The starting design is an 85-residue minibinder that lays two helices against a largely helical surface of its target, a CD-NTase-associated protein 12/Pycsar effector TIR domain-containing protein from unclassified Candidatus Peregrinibacteria. All structures and binding changes described here are computed, not measured.

Target: MLDFSVEKIQNTIMKVFLSYRFIGEDPRVLKEIIHEICKSLEKAGHSHFCSFWKEDFFNENKFTHQQILEYALKELEGSDVYLAFIKSKDKSEGMLLEAGYALAKKKKFYLAIQKGIGTTFMRKIADKIVEFETLEELYDKLGKLK

Starting design: NVRFAGLSPPIFEAVITALRLLFDDIAEAIEAMREGKDPEKGKEKVKERVSEIIRIVKANKVGLVVEEDMSDEELQEYAELFRKL

Modelled complex:
Amino acid sequence: MLDFSVEKIQNTIMKVFLSYRFIGEDPRVLKEIIHEICKSLEKAGHSHFCSFWKEDFFNENKFTHQQILEYALKELEGSDVYLAFIKSKDKSEGMLLEAGYALAKKKKFYLAIQKGIGTTFMRKIADKIVEFETLEELYDKLGKLK
Amino acid sequence: NVRFAGLSPPIFEAVITALRLLFDDIAEAIEAMREGKDPEKGKEKVKERVSEIIRIVKANKVGLVVEEDMSDEELQEYAELFRKL
């Protein structure tokens, strides 16, 4: 019985930086997805950062695109895990720069990617790949993320 | 020669690491094509990665000349360059 408790204690709480494609997405759909991803990470016991929730702060302080990226990279530096969320073949410069920084800072690199999306260099560099066919499958897997 | 004028330290680090990864992927694809492995898939990958590099270079005003018609040898030279940066 104590062996189960010891194994559960090995489940480390992490701060997860969520990277996602924003430009070209429907904001209402994206908001719901990011909300559910964040809830799932919390269910797994993790904290998270996502620039999506900082939009009012950026607008009120008149952040440029570069300043928003700098803010995000500072948060990523303070995080344990870089988590890329990919459900589209469309490319995102912001995600590429954040991924580059995550590697430069030697962060754990996790990739949540929809099955059927082809080769990205992120697949070959990820420490953990969470493939999904449906968003519900993704949310379930992220709720158990270690 | 590569120039990164006007980039803050975190942006510079992000850009150079992203470009290194993209050029490494290109070099790997070129090597695979030379070994006779799926040359059409390799050509498509190189074209896609070059397009991604061009977008990053333009968006961040990097002083790097990258064109869609660069030779495999020129692309491999850039991959070597970015490994040393």

On the binder's first helix, P10, I11, A14 and V15 cover a patch formed by target L69, L73, L97 and Y101. Further along, T17 meets target G100 and A104, and L21 and L22 reach target F121. Binder E13 pairs with target K105, and D25 and E28 with target K124. The second helix brings E48, R49, E52 and R55 around the target's loop residue K91, and sets I56 against target L96 and L97. Each substitution is made in the best binder so far, called the template.

With L22→R in the first helix, predicted binding is greatly reduced. The leucine rests on target F121, whereas the arginine design has no reliable placement. A charged group is probably a poor substitute for hydrocarbon here.

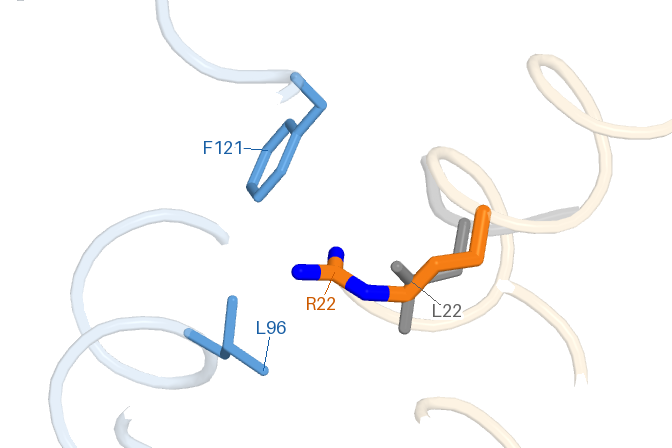
L22→R near target L96 and F121, with the old side chain gray, the new one orange and target residues blue. Only one of the repeated predictions is pictured each time, with dashes for its possible hydrogen bonds; the text goes by what most predictions agree on, which may be fewer bonds.

A14→L, earlier in the same helix, is expected to hurt badly. The alanine's methyl group fits against target L97 and Y101. With leucine the model finds no convincing complex, which suggests too little room for a larger side chain.

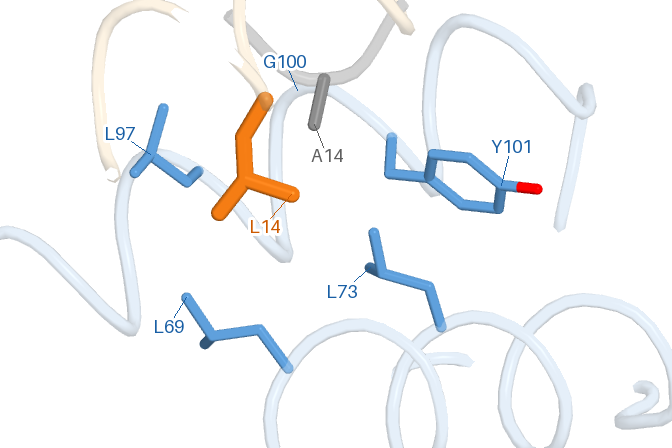
A14→L among target L69, L73, L97 and Y101.

The predicted effect of I11→Y is strongly negative. Isoleucine touches target L69 and E70, and exchanging it for tyrosine leaves the binder's position uncertain. The long, rigid ring may not fit where a compact aliphatic group does.

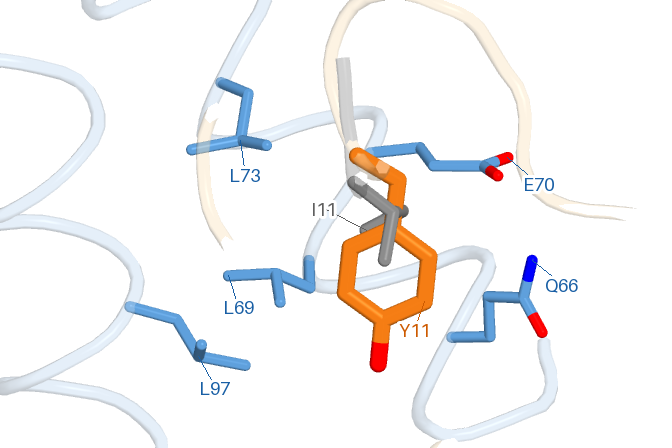
I11→Y beside target Q66, L69, E70 and L73.

I11→R also makes the design far less likely to bind, by the model. Arginine could in principle pair with target E70, yet no dependable arrangement emerges. Both substitutions at this position point to a preference for compact, nonpolar contact with target L69.

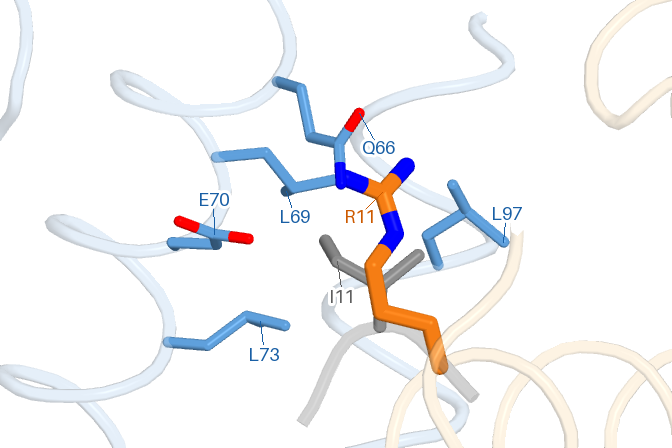
I11→R, overlaid on the template's pose, near target Q66, L69 and E70.

In the second helix, E52→R sharply reduces predicted binding. The glutamate lies against target K91 and L96, and the arginine design cannot be placed with confidence. Another positive charge beside that lysine, already close to binder R49 and R55, is plausibly unfavorable.

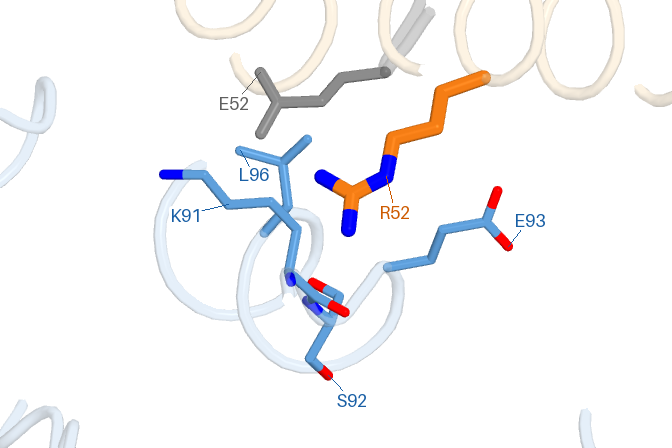
E52→R beside target K91, S92, E93 and L96.

P10→K, near the start of the first helix, improves predicted binding and gives a new template. Proline touches target L73 and Y101. Lysine keeps both contacts, extends along target E70 and K74, forms a salt bridge with E77 and hydrogen-bonds to Y101. Its hydrocarbon stem and charged tip appear to suit this boundary between nonpolar and acidic surface. The gain comes although binder I11 loses contact with target E70 and binder K45 approaches the like-charged target K124.

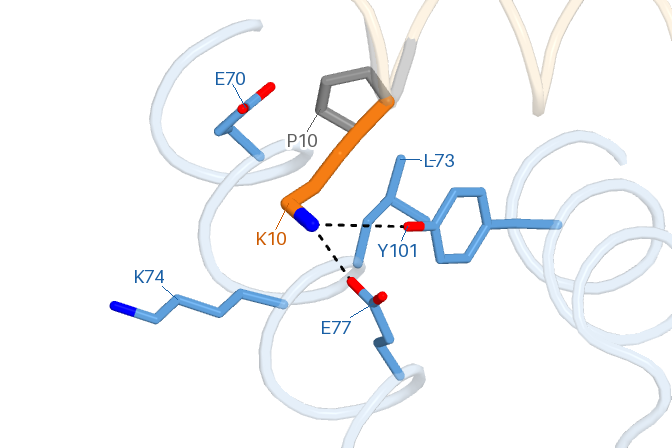
P10→K among target E70, L73, K74, E77 and Y101.

On this template, E52→P has a large negative predicted effect. The glutamate's contacts with target K91 and L96 give way to an ill-defined complex. Proline removes the acid and, lacking a backbone amide hydrogen, may also distort the second helix.

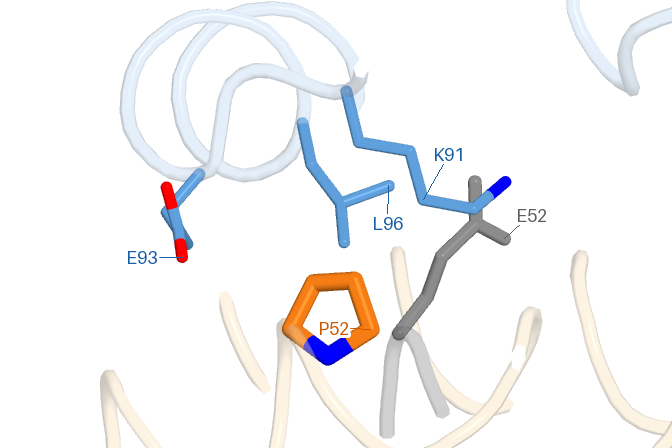
E52→P near target K91, E93 and L96.

E52→N is likewise expected to hurt greatly. Asparagine is polar but shorter and neutral, and again the binder finds no secure position. Taken with arginine and proline, this suggests that glutamate's charge, reach or helical preference matters beside target K91 and L96.

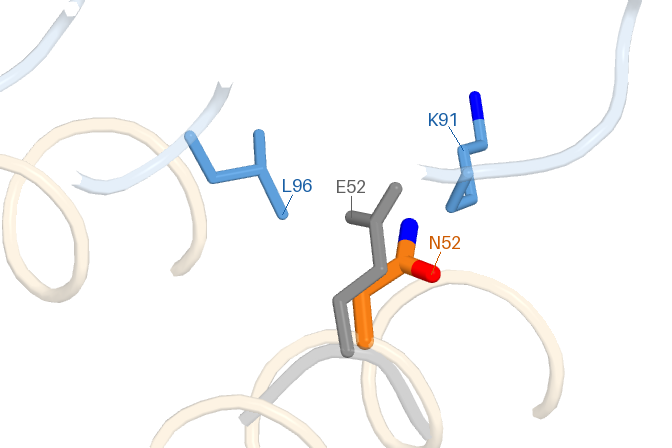
E52→N with target K91 and L96.

After K10→E, predicted binding is much reduced. Glutamate still touches target L73 and Y101, but the salt bridge to E77 and the hydrogen bond to Y101 disappear. Binder I11 regains target E70, while binder N60 loses its hydrogen bond to target E93. Repulsion from target E70 and E77 may contribute.

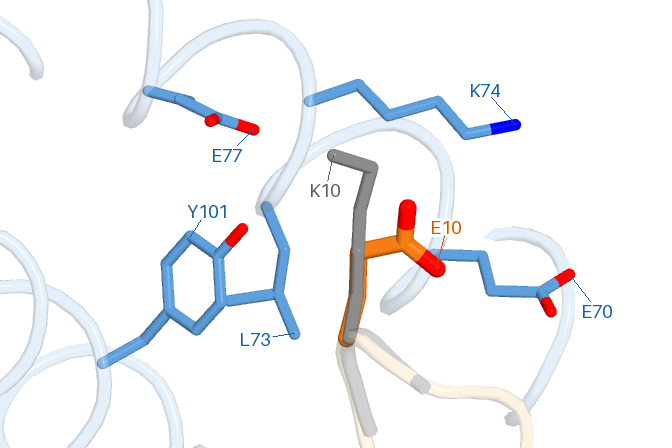
K10→E beside target E70, L73, E77 and Y101.

L21→A, in the first helix, is expected to help, and it joins K10 in the template. Leucine contacts target L103 and F121, whereas alanine keeps only F121. Binder T17 now reaches target L103, and binder D25 and E28 settle against target F121 and K124, respectively. Target K124 loses its salt bridge to binder D25 but is also relieved of nearby binder K45. The smaller side chain may let the helix seat more closely.

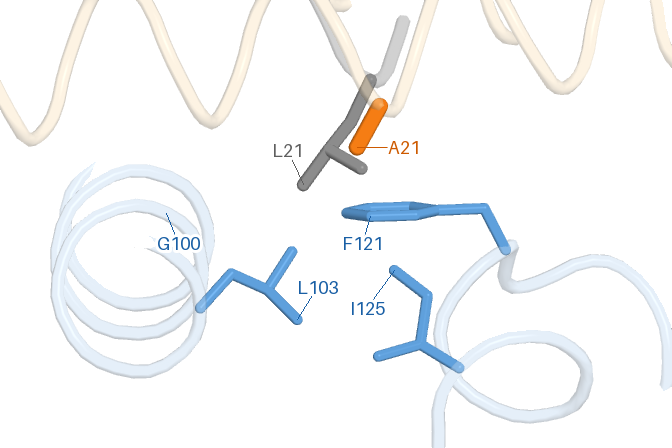
L21→A facing target G100, L103, F121 and I125.

By the model, K10→Y makes binding far less likely. Lysine's links to target E77 and Y101 are replaced by no trustworthy binding arrangement. Tyrosine cannot form the salt bridge, and its ring may be hard to accommodate beside target L73 and Y101.

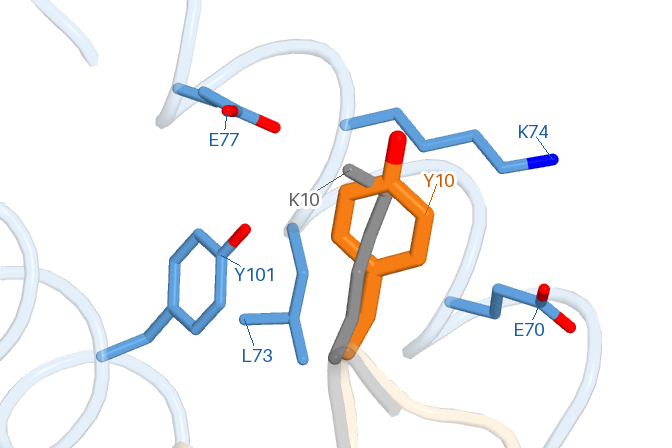
K10→Y near target L73, K74, E77 and Y101.

The predicted effect of T17→V is negative. Valine has nearly threonine's shape and touches the same target residues, G100, L103 and A104, while binder E13 loses contact with target Y101. The hydroxyl may matter, but the contacts do not show how.

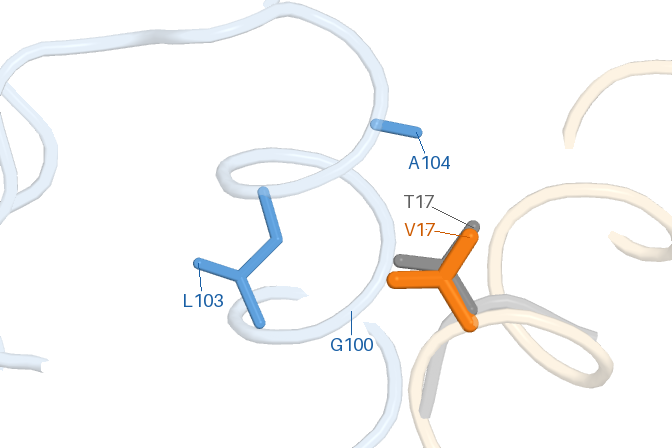
T17→V against target G100, L103 and A104.

At the neighboring position, A18→S reduces predicted binding severely. Alanine only grazes target L96, L97 and G100. Serine makes no consistent target contact, and the binder shifts. A hydroxyl may be costly to bury over this nonpolar surface, even where direct contact is light.

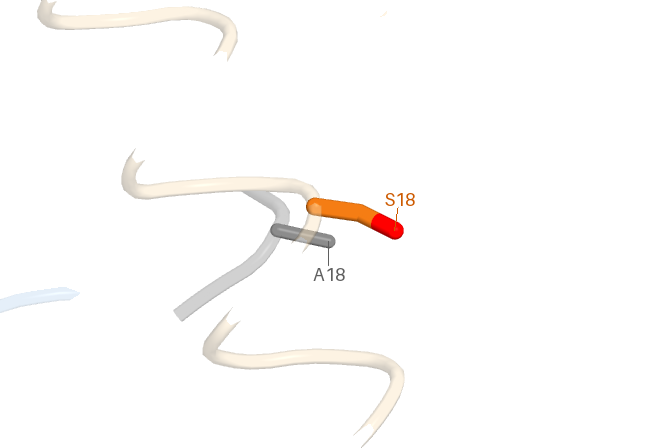
A18→S, with the template overlaid on the new pose and no target residue near enough to draw.

The reversion K10→P leaves predicted binding essentially unchanged, and the template keeps lysine. Proline touches only target Y101, giving up the salt bridge and hydrogen bond, while binder D25 regains its salt bridge with target K124. That pairing may compensate. Lysine's earlier advantage thus seems to depend on the rest of the binder, which now carries A21.

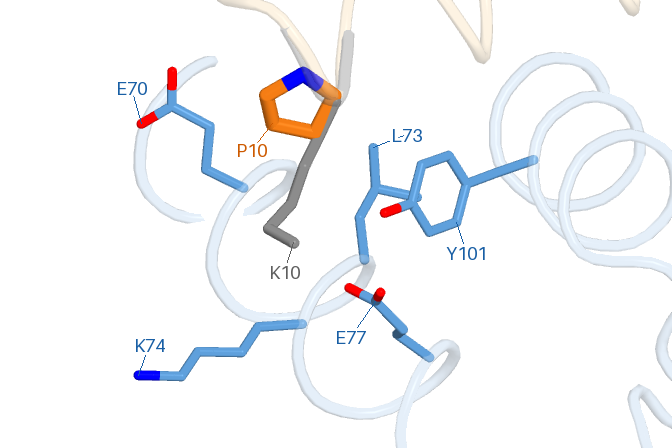
K10→P beside target L73, K74, E77 and Y101.

K10→Q is expected to hurt a great deal. Glutamine retains contact with target L73 and Y101 but makes neither of lysine's polar links, and binder E28 no longer rests against target K124. The lost charge cannot be the whole explanation, since proline is tolerated. Proline may offer a separate benefit by organizing the start of the helix.

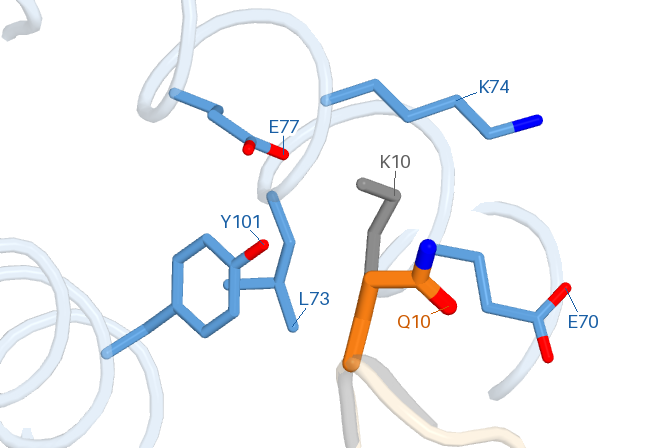
K10→Q among target L73, K74, E77 and Y101.

A14→P has a strongly negative predicted effect. Where alanine nestles against target L97 and Y101, proline yields no credible complex. This position lies a turn deeper into the helix than position 10, so proline probably disrupts backbone hydrogen bonding.

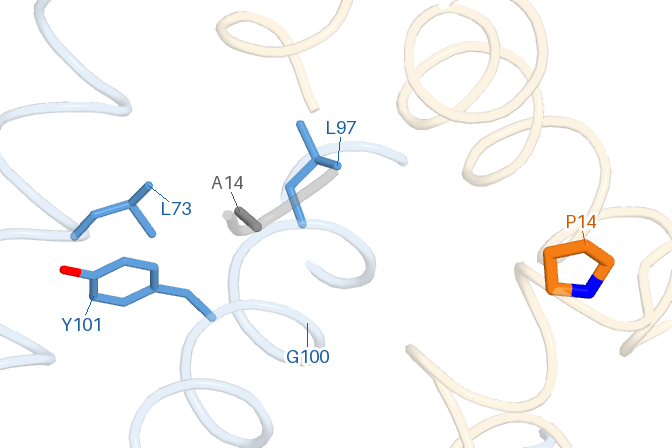
A14→P, overlaid on the template's pose, near target L73, L97, G100 and Y101.

With A21→S, the design is much less likely to bind, by the model. Alanine meets target F121, but the serine design has no well-defined position. As at position 18, the added hydroxyl may suit its nonpolar surroundings poorly, and serine is also a weaker helix former.

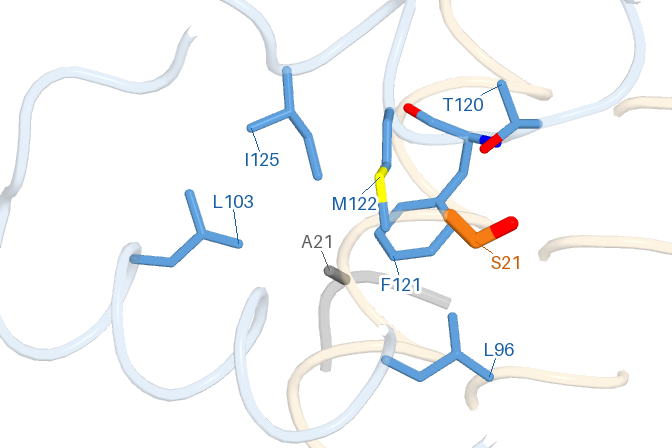
A21→S, overlaid on the template's pose, among target L96, L103, F121 and I125.

R55→E, in the second helix, improves predicted binding and is carried forward. Both side chains lie against target K91, so the likely benefit is a more negative environment for that lysine, although E55 forms no salt bridge itself. Around target K91, binder S51 gains a contact, the like charge of R49 is no longer close, and E52 loses a salt bridge. Binder D25 again pairs with target K124.

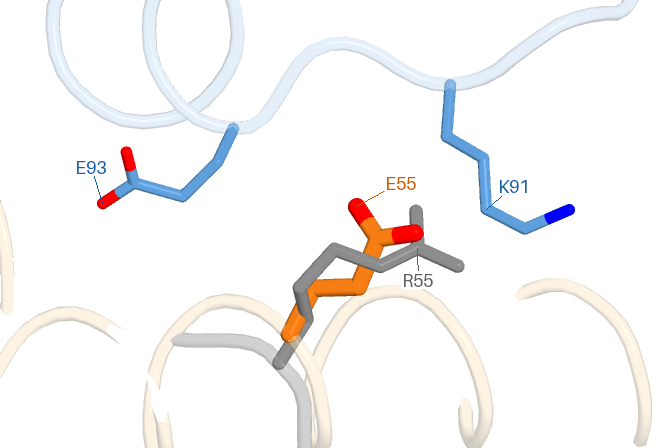
R55→E beside target K91 and E93.

The best design combines P10→K, L21→A and R55→E. Its interface is confidently modelled, and its predicted binding is greatly improved over the start.

Final design: NVRFAGLSPKIFEAVITALRALFDDIAEAIEAMREGKDPEKGKEKVKERVSEIIEIVKANKVGLVVEEDMSDEELQEYAELFRKL

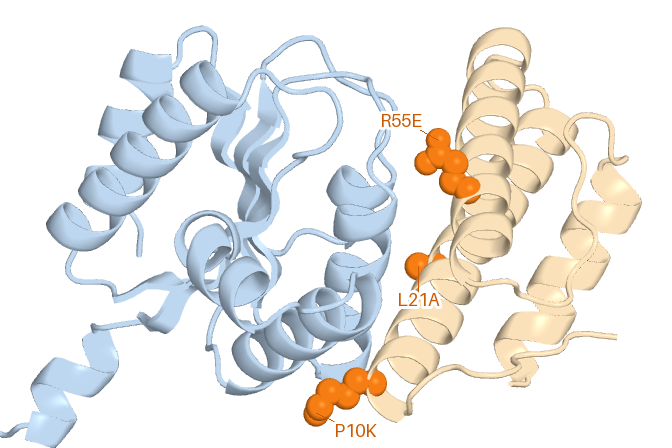
The final complex, with the target pale blue, the binder pale orange and the substituted side chains as orange spheres.

Against this target, the predictions favor a helix with a compact, mostly nonpolar face running from target L69 and Y101 to F121. On the binder, that means isoleucine at 11, alanine at 14, 18 and 21, threonine rather than valine at 17, and leucine at 22. Position 10 suits lysine, which reaches target E77, though proline does about as well alongside A21. Acidic binder residues complement the target's lysines: E13 at K105, D25 and E28 at K124, and E48, E52 and E55 around K91.

The predictions disfavor extra bulk at binder positions 11 and 14, serine at 18 or 21, arginine at 22, and proline at 14 or 52. They also argue against glutamate, glutamine or tyrosine at 10, asparagine at 52, and arginine at 52 or 55, beside target K91.